# Fitting a minibinder to the greasy strands of a DUF3240 protein

One arginine stands out on this target. It is the only positively charged residue in the strands the binder covers, and its neighbours are mostly phenylalanines, leucines and other greasy side chains. A binder here has to cover oily surface and also deal with that charge.

The target is a bacterial DUF3240 domain-containing protein, and the binder is a minibinder of 88 residues. Structures and verdicts alike are computed: each verdict is a prediction read from a modelled interface, not a measurement.

Target sequence: MKLIVVMSIEEYADHLRKLFITHKVPVYSEAPIQGFKLHQEQHEQDDWFVHRHLTIYSHLIFAFVAADKAQELLSAIENYSKENKLLNPIRAFQLAVENAV

Starting design: GDDDDDDADYPYVAVVRLRLSESNDPVIASFFAFLAQASPQLPFRVRLSIEREGGGTYLVFEVRFKSEDDAAAFKPSADRLLARVRSQ

Predicted starting complex, target first:
Amino acid sequence: MKLIVVMSIEEYADHLRKLFITHKVPVYSEAPIQGFKLHQEQHEQDDWFVHRHLTIYSHLIFAFVAADKAQELLSAIENYSKENKLLNPIRAFQLAVENAV
Amino acid sequence: GDDDDDDADYPYVAVVRLRLSESNDPVIASFFAFLAQASPQLPFRVRLSIEREGGGTYLVFEVRFKSEDDAAAFKPSADRLLARVRSQ
């Protein structure tokens, strides 16, 4: 079993919901997020609070799926991004789930 | 198995336990965003398991580090983020 996690800007949230359903993952969780943007600053001491307020991604979907389904979804997201010439508006990854009963 | 011997390479552990429920989805999502942003900056490994206790279901994240200082800094930073999300 895998936990798939997909983050995006809000513009693509509806497409990602449809993608999960099209790929037969009708049960998923989602929430708004405030991501941190790490600037090219080398230090965090004097201006630490300035770096905390920026957001990169605003939406996150997660679902527990079989390993082959997780790979299928990751491939579909990559193809969608490539076909639409997207510049990193979607980030996805997976985690192995142990003792999932 | 013996192929999961990350314990020797990442001996310092921080544990984060989040209740798995629909009402807690924003907290869970924020923790995933936190991990995703930290992963290029720090070497760590994550083990995720599910625990059932007292009528609840919990996601248990075992986050392992190469450095004791990183593990010691991680937990308070995660707790501050999660507390802020819960207050919203």

The arginine is Arg91. Around it lie Met7, Leu60, Phe62, Phe64, Phe93 and Leu95, with Glu98 further along the strands and a loop running through Ile33, Gln34 and Phe36. The binder's helix 2 and strand 2 cover most of this surface. Each trial below alters the parent sequence, meaning the best design so far.

## The start of helix 2

Problem: Ala29 sits in helix 2 and Gln88 at the very end of the chain. Compare the A29G, Q88G variant with the parent sequence: which is predicted to bind the target more tightly?

Solution: The parent does, by a large predicted margin, and it stays in place. Its Ala29 rests against the target's Leu60, while Gln88 has only a marginal contact with the target's Gln34. The variant gives no reliable model, so its own contacts can't be read. Glycine lacks alanine's methyl group and loosens helices, which may be part of the trouble.

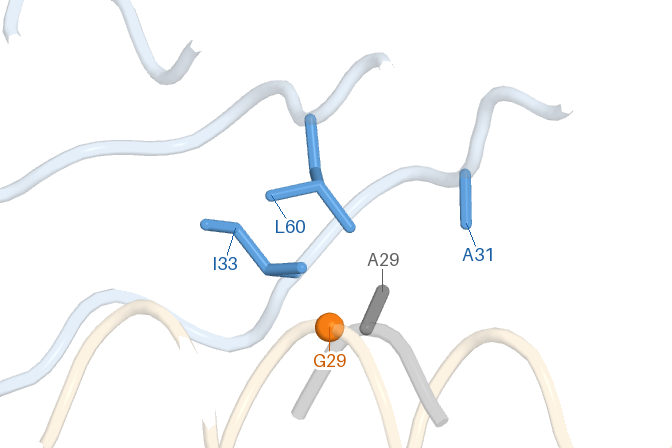
The A29G change near the target's Ala31, Ile33 and Leu60, with the old side chain gray, the new one orange and the target's residues blue. Dashes in these pictures mark polar contacts in a single prediction; the description keeps to bonds found in a majority of the models.

Problem: Ser30 is the next residue along helix 2, and Ala38 lies further down the same helix. Would S30N with A38V strengthen the predicted grip on the target?

Solution: Yes, binding is predicted to be stronger, and both changes are carried forward. Ser30 only grazes the target's Ile33. Asn30 lies firmly against it, and its side chain hydrogen-bonds to the backbone of the target's Pro32 and Gln34. Val38, like Ala38, has no steady contact. Asparagine's longer polar side chain probably suits the exposed backbone of this loop, though the trial doesn't separate the two changes.

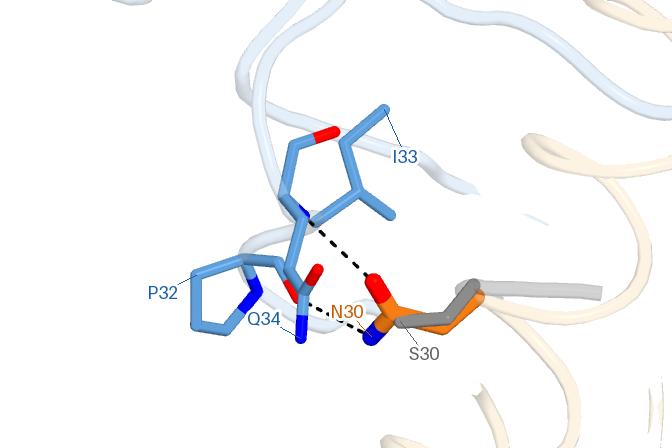
The S30N change beside the target's Pro32, Ile33 and Gln34.

Problem: Leu20 is in the loop before helix 2, and Asp25 is at the helix's start. Would ordering L20H with D25E give a better predicted binder than the parent sequence?

Solution: No, a much worse one is predicted, so the parent stands. There, Leu20 covers the target's Phe64, while Asp25 touches Phe62 and hydrogen-bonds to Ser29. The variant's pose is too uncertain to show what replaces these contacts. Histidine is more polar than leucine, a plausible handicap against a phenylalanine, but glutamate's share is unknown.

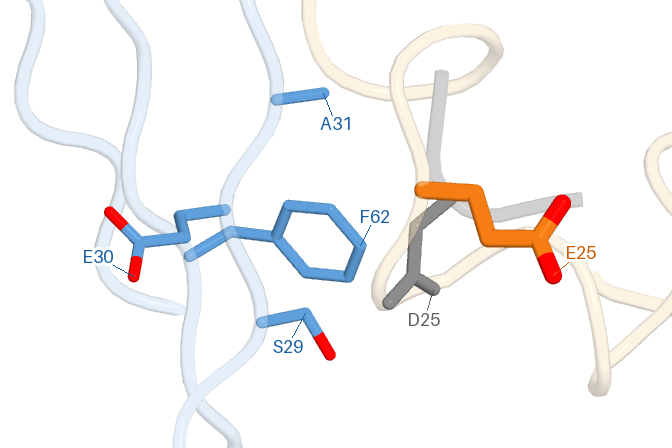
The D25E change, with the variant laid onto the earlier design's pose, near the target's Ser29, Glu30, Ala31 and Phe62.

## From Arg91 to Ser29

Problem: Ala36 is midway along helix 2, and Asp69 is in helix 3. Does A36Y with D69R make the predicted association less stable?

Solution: No, the association is predicted to become more stable, and the pair joins the parent sequence. Ala36 reaches only the target's Met7. Tyr36 keeps that contact, adds Phe36, Arg91 and Phe93, and hydrogen-bonds to Arg91. Residue 69 has no steady contact before or after. Elsewhere, Ile50 loses a backbone hydrogen bond with the target's Ala100, and the binder's Asp3 comes near the like-charged Glu98. Tyrosine's mix of aromatic ring and polar group plausibly suits a mixed patch like this one.

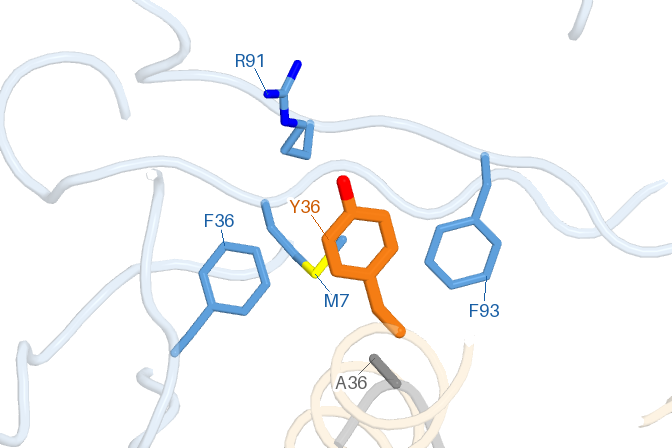
The A36Y change among the target's Met7, Phe36, Arg91 and Phe93.

Problem: Asp25 comes up again, now with Ser67, a loop residue. Do D25I and S67R together push the predicted affinity up or down?

Solution: Neither direction, it seems: the prediction is about level, and the parent is kept. Asp25 has only light contacts here, with the target's Ser29, Glu30, Ala31 and Phe62. Ile25 settles more firmly on Ser29 and Phe62, and Ile50 regains its backbone hydrogen bond with Ala100. Against that, Leu20 loses Phe64. Residue 67 has no steady contact either way. These gains and losses may simply offset each other.

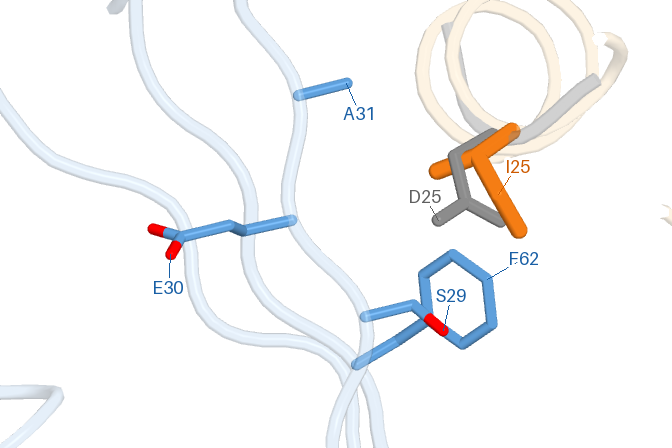
The D25I change near the target's Ser29, Glu30, Ala31 and Phe62.

## The Glu98 strand and the greasy floor

Problem: Leu20 lies in its loop and Leu48 in strand 2, alongside the target's strand residues. Compare the L20F, L48P variant with the parent sequence: which is predicted to bind more tightly?

Solution: The parent, by a wide predicted margin, so neither change is kept. Phe20 still covers Phe64. Pro48 exchanges the target's Leu3 for Val97, while holding Leu95 and the backbone hydrogen bond with Glu98. Contacts this similar don't explain so large a drop. Proline is a poor fit for most strands, which makes it a suspect, but the pair was never split.

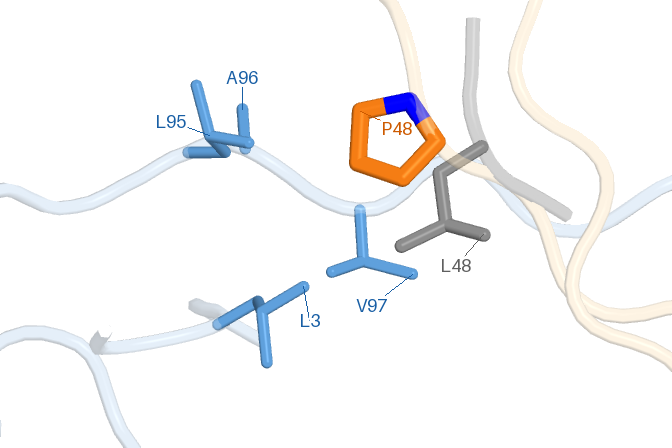
The L48P change near the target's Leu3, Leu95, Ala96 and Val97.

Problem: Phe32 sits in helix 2 over the greasy floor of the site, and Ser67 is the loop residue seen earlier. Would F32L with S67R strengthen the predicted grip?

Solution: Yes, it is predicted to strengthen binding, and both changes are carried forward. Phe32 touches the target's Leu3, Val5, Leu60, Phe62, Phe93 and Leu95. Leu32 keeps the first four and gives up the last two, and residue 67 still has no steady contact. The contact list alone would not foretell a gain. Perhaps the smaller side chain fits with less crowding.

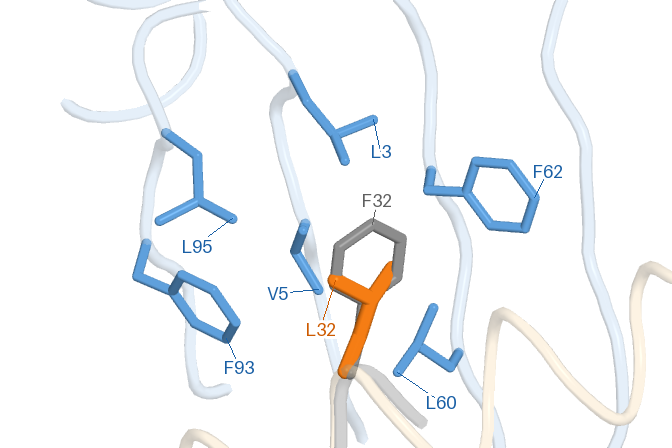
The F32L change over the target's Leu3, Val5, Leu60, Phe62, Phe93 and Leu95.

## Arg91 and the Pro32–Gln34 loop

Problem: Tyr36 now sits by Arg91, and Ile50 is in strand 2. Would ordering Y36S with I50L give a better predicted binder?

Solution: No, an equivalent one is predicted, and the parent stays. Tyr36 contacts the target's Met7, Phe36, Leu38, Arg91 and Phe93, with a hydrogen bond to Arg91. Ser36 keeps only Met7 and Phe93, though its backbone now hydrogen-bonds to Arg91. Leu50 covers Val97 just as Ile50 does. The retained link to Arg91 may soften the loss, but the contacts don't fully account for a level result.

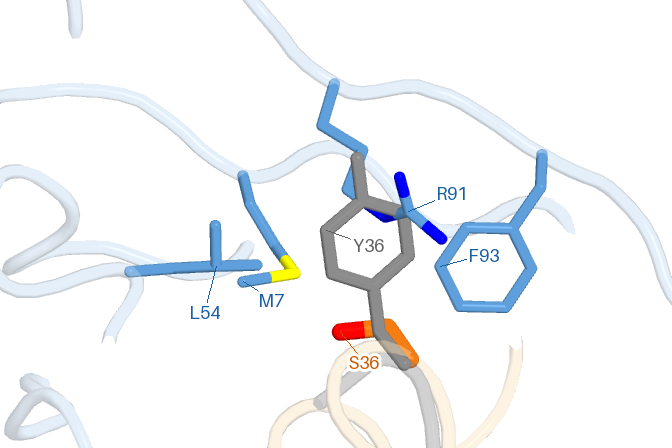
The Y36S change, with the old binder laid onto the new pose, near the target's Met7, Leu54, Arg91 and Phe93.

Problem: Asn30 faces the target's loop, and the binder's Arg52 is at the end of strand 2. Does N30D with R52W make the predicted association less stable?

Solution: Yes, far less stable by prediction, and the parent is unchanged. Asn30's side chain hydrogen-bonds to the backbone of Pro32 and Gln34 and rests on Ile33. Asp30 keeps only the Gln34 bond, and the neighbouring Ala33 also loses Ile33. Residue 52 shows no steady contact in either form. Aspartate's negative charge may suit this spot less than a neutral amide, though Trp52 can't be cleared of blame.

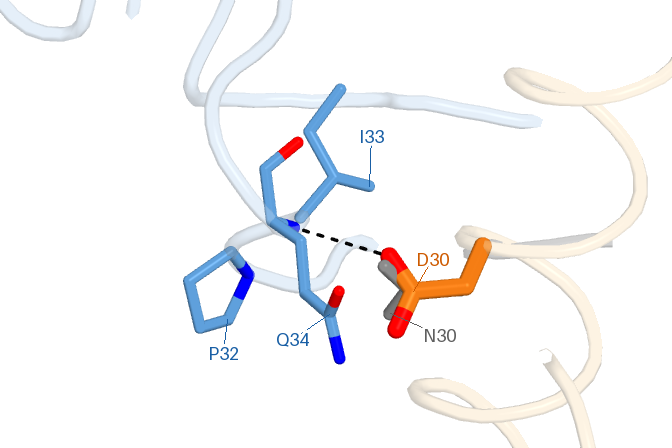
The N30D change beside the target's Pro32, Ile33 and Gln34.

Problem: Tyr36 and Gln37 are neighbours in helix 2. Do Y36W and Q37W together push the predicted affinity up or down?

Solution: Neither, it seems; the two are predicted to be equivalent, and the parent is retained. Trp36 holds Met7, Arg91 and Phe93 and adds Tyr57, but loses Phe36, Leu38 and the hydrogen bond to Arg91. Trp37 keeps Phe36 and adds the target's Leu38 and Arg52. Nearby binder residues also pick up Phe36, Trp48 and Phe49. The extra aromatic surface may only make up for the lost polar contact.

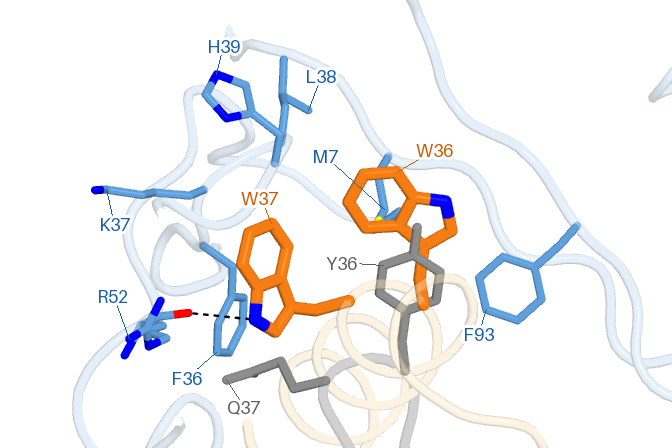
The Y36W and Q37W changes near the target's Met7, Phe36, Lys37, Leu38, His39, Arg52 and Phe93.

## Over Leu60 and Phe62

Problem: Ala29 returns, this time with Leu81 of helix 3. Compare the A29L, L81Y variant with the parent sequence: which is predicted to bind the target more tightly?

Solution: The parent does, again by a large predicted margin, and it remains the reference. Ala29 rests on Leu60, and Leu81 merely grazes Gln34. The variant has no dependable pose, so there are no new contacts to compare. Leucine is much bulkier than alanine and may crowd this position, but Tyr81 could share the blame.

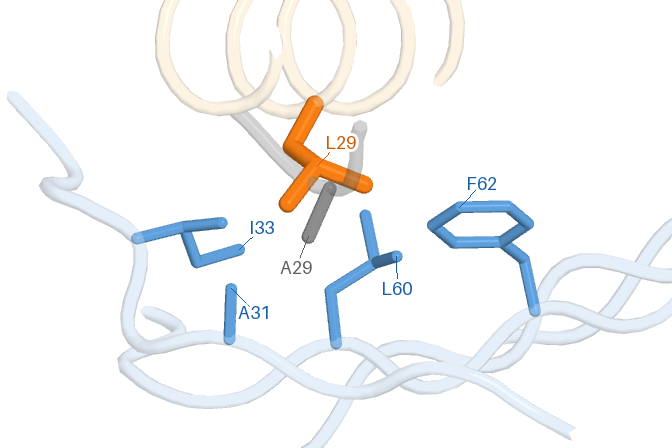
The A29L change near the target's Ala31, Ile33, Leu60 and Phe62.

Problem: Leu32 sits in helix 2 and Leu59 in strand 3. Would L32W with L59F strengthen the predicted grip?

Solution: No, the grip is predicted to be far weaker, and neither change is kept. Leu32 covers Leu3, Val5, Leu60 and Phe62, while Leu59 covers Phe64. With the larger rings in place, the model no longer settles on a trustworthy arrangement. Both changes add bulk, so crowding is a reasonable guess, with no way to say which matters more.

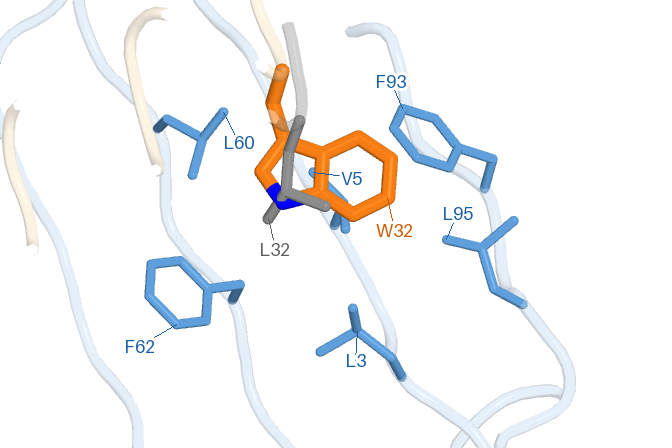
The L32W change near the target's Leu3, Val5, Leu60, Phe62, Phe93 and Leu95.

Problem: Ala29 and Leu32 lie close together in helix 2. Would ordering A29M with L32W give a better predicted binder?

Solution: No, a much worse one is predicted, and the parent holds. Its Ala29 and Leu32 share Leu60, with Leu32 also covering Leu3, Val5 and Phe62. The variant again yields no reliable pose. Two larger side chains over the same leucine may be too much bulk, although the trial doesn't tell them apart.

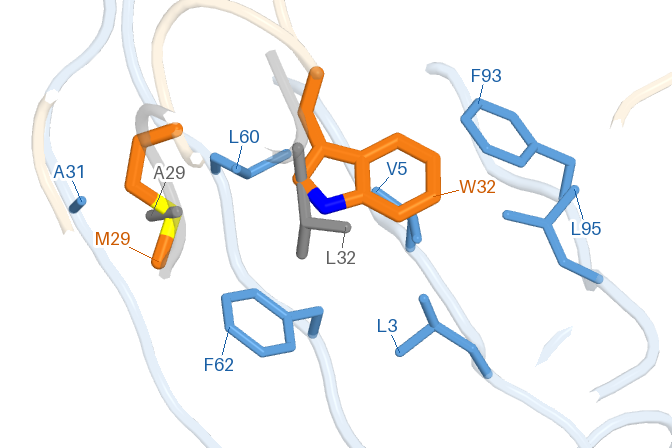
The L32W and A29M changes near the target's Leu3, Val5, Ala31, Leu60, Phe62, Phe93 and Leu95.

## Phe36, Ser29 and Phe64

Problem: Gln37 and Gln41 are both in helix 2, towards its far end. Does Q37N with Q41M make the predicted association less stable?

Solution: No, stability is predicted to be about the same, and the parent is kept. Asn37 covers Phe36 as Gln37 does. Gln41 has no steady contact, whereas Met41 reaches the target's Trp48 and Arg52. Leu42 and Ala73 also meet Trp48, and Ser77 meets Phe49. These added contacts bring no predicted gain, and the model doesn't show why.

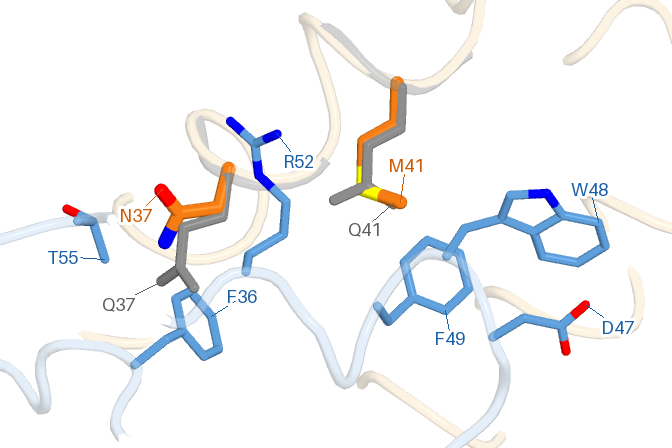
The Q41M and Q37N changes, with the old binder laid onto the new pose, near the target's Phe36, Asp47, Trp48, Phe49, Arg52 and Thr55.

Problem: Asp25 and Ala29 are one helical turn apart. Do D25V and A29V together push the predicted affinity up or down?

Solution: Down, by prediction, so the parent stays. Val25 exchanges Phe62 for Ser29. Val29 gathers more than Ala29 did, touching Ala31, Ile33, Leu60 and Phe62. Yet Pro26 loses Ala31, and Asn30 loses its hydrogen bond to the backbone of Pro32. The added bulk may disturb these neighbours, at a cost greater than the new greasy contact repays.

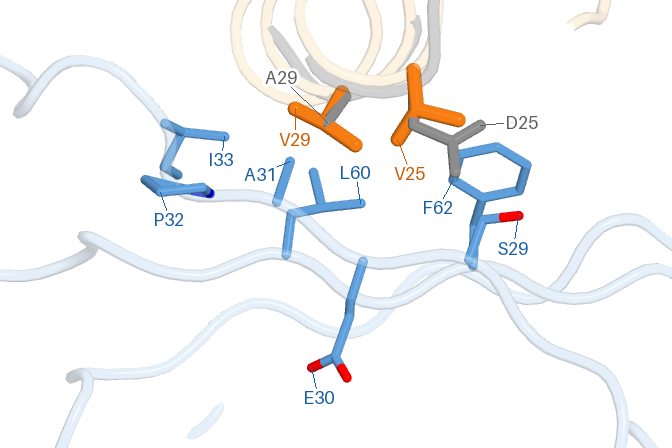
The A29V and D25V changes near the target's Ser29, Glu30, Ala31, Pro32, Ile33, Leu60 and Phe62.

Problem: Leu20 and Leu32 both face greasy parts of the target. Compare the L20K, L32K variant with the parent sequence: which is predicted to bind more tightly?

Solution: The parent, by a large predicted margin, and it is left as it was. Leu20 covers Phe64, and Leu32 covers Leu3, Val5, Leu60 and Phe62. No confident arrangement emerges for the variant. Lysine's charge is costly to bury against oily side chains, which probably counts against both changes.

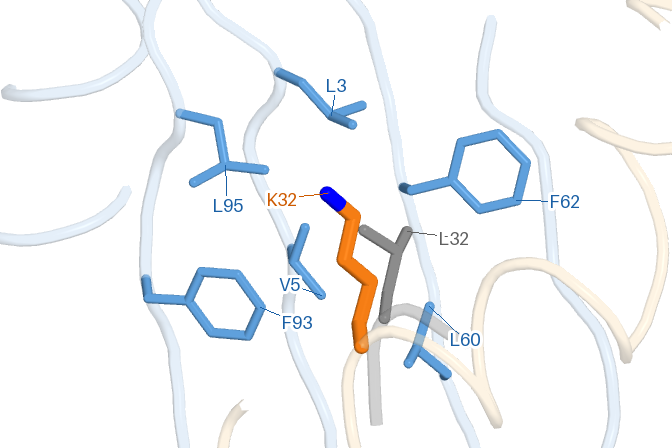
The L32K change, with the variant laid onto the earlier design's pose, near the target's Leu3, Val5, Leu60, Phe62, Phe93 and Leu95.

Problem: Ala33 is in helix 2, and the binder's Arg52 is in strand 2. Would A33K with R52A strengthen the predicted grip?

Solution: No, it is predicted to weaken the grip, and the parent is kept. Ala33 touches the target's Ile33. Lys33 keeps that contact, adds Met7, and its side chain hydrogen-bonds to the backbone of Gln34. Ile50 gains Phe64, but Gln37 loses Phe36. Residue 52 has no steady contact either way. The tally looks favourable, so it doesn't explain the result; the cost of placing a charge near greasy residues is one possibility.

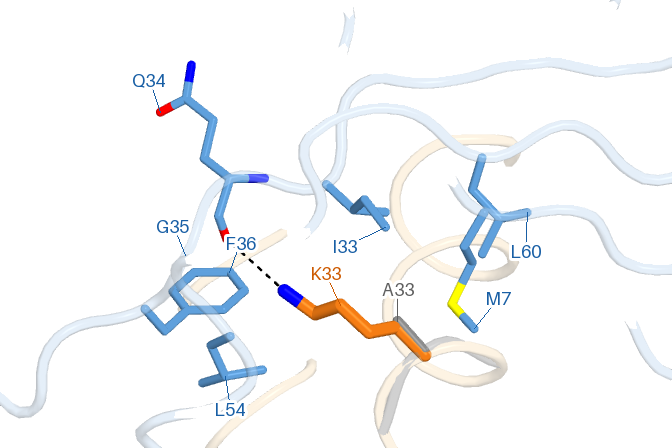
The A33K change, with the old binder laid onto the new pose, near the target's Met7, Ile33, Gln34, Gly35, Phe36, Leu54 and Leu60.

## The whole interface

The overall best is the parent sequence as it now stands, with S30N, A38V, A36Y, D69R, F32L and S67R. It is predicted to bind far better than the starting design.

Final design: GDDDDDDADYPYVAVVRLRLSESNDPVIANFLAFLYQVSPQLPFRVRLSIEREGGGTYLVFEVRFKRERDAAAFKPSADRLLARVRSQ

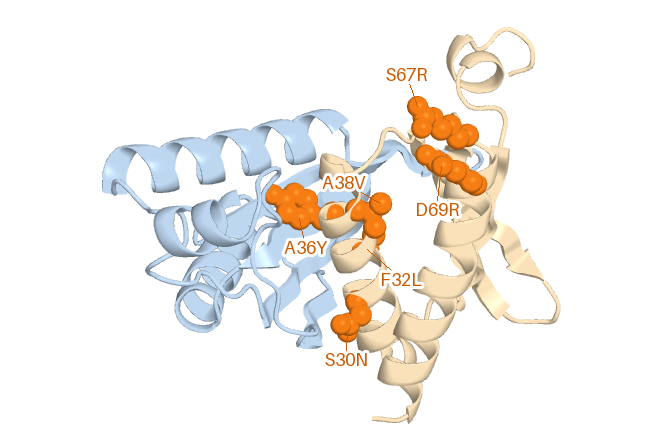
The whole final complex, with the target pale blue, the binder pale orange and the side chains that differ from the start shown as orange spheres.

## What this target wants from a binder

The predictions favor a helix that is greasy but not bulky where it crosses Leu60 and Phe62. Leucine at position 32 is the best choice seen. Phenylalanine ranks lower, and the tryptophan and lysine variants fall far behind. At position 29, alanine outlasts glycine, leucine, methionine and valine. Every one of these trials carried a second change, so the preferences are strong hints rather than isolated effects.

At position 30, the predictions favor a neutral polar side chain that can hydrogen-bond to the loop backbone at Pro32 and Gln34. Asparagine does this, and the aspartate variant does much worse. Position 33 seems best left small, since the lysine variant slips despite its extra contacts.

Tyrosine at position 36 suits Arg91 and its aromatic neighbours, but it isn't clearly essential: the serine and tryptophan variants come out level. Positions 37 and 41 also look forgiving. Position 25 is harder to read, with isoleucine level and the glutamate and valine variants worse, each alongside another change.

Leu20 and Leu59 cover Phe64, and the predictions favor keeping position 20 greasy and uncharged. In strand 2, Leu48 combines greasy contact with backbone pairing to Glu98, and proline there is best avoided. Arg47 lies against Glu98, where opposite charges make sense, though no trial tests it.

Above all, the predictions warn against burying charge on the greasy floor, crowding positions 29 and 32, and counting contacts as if each were a gain.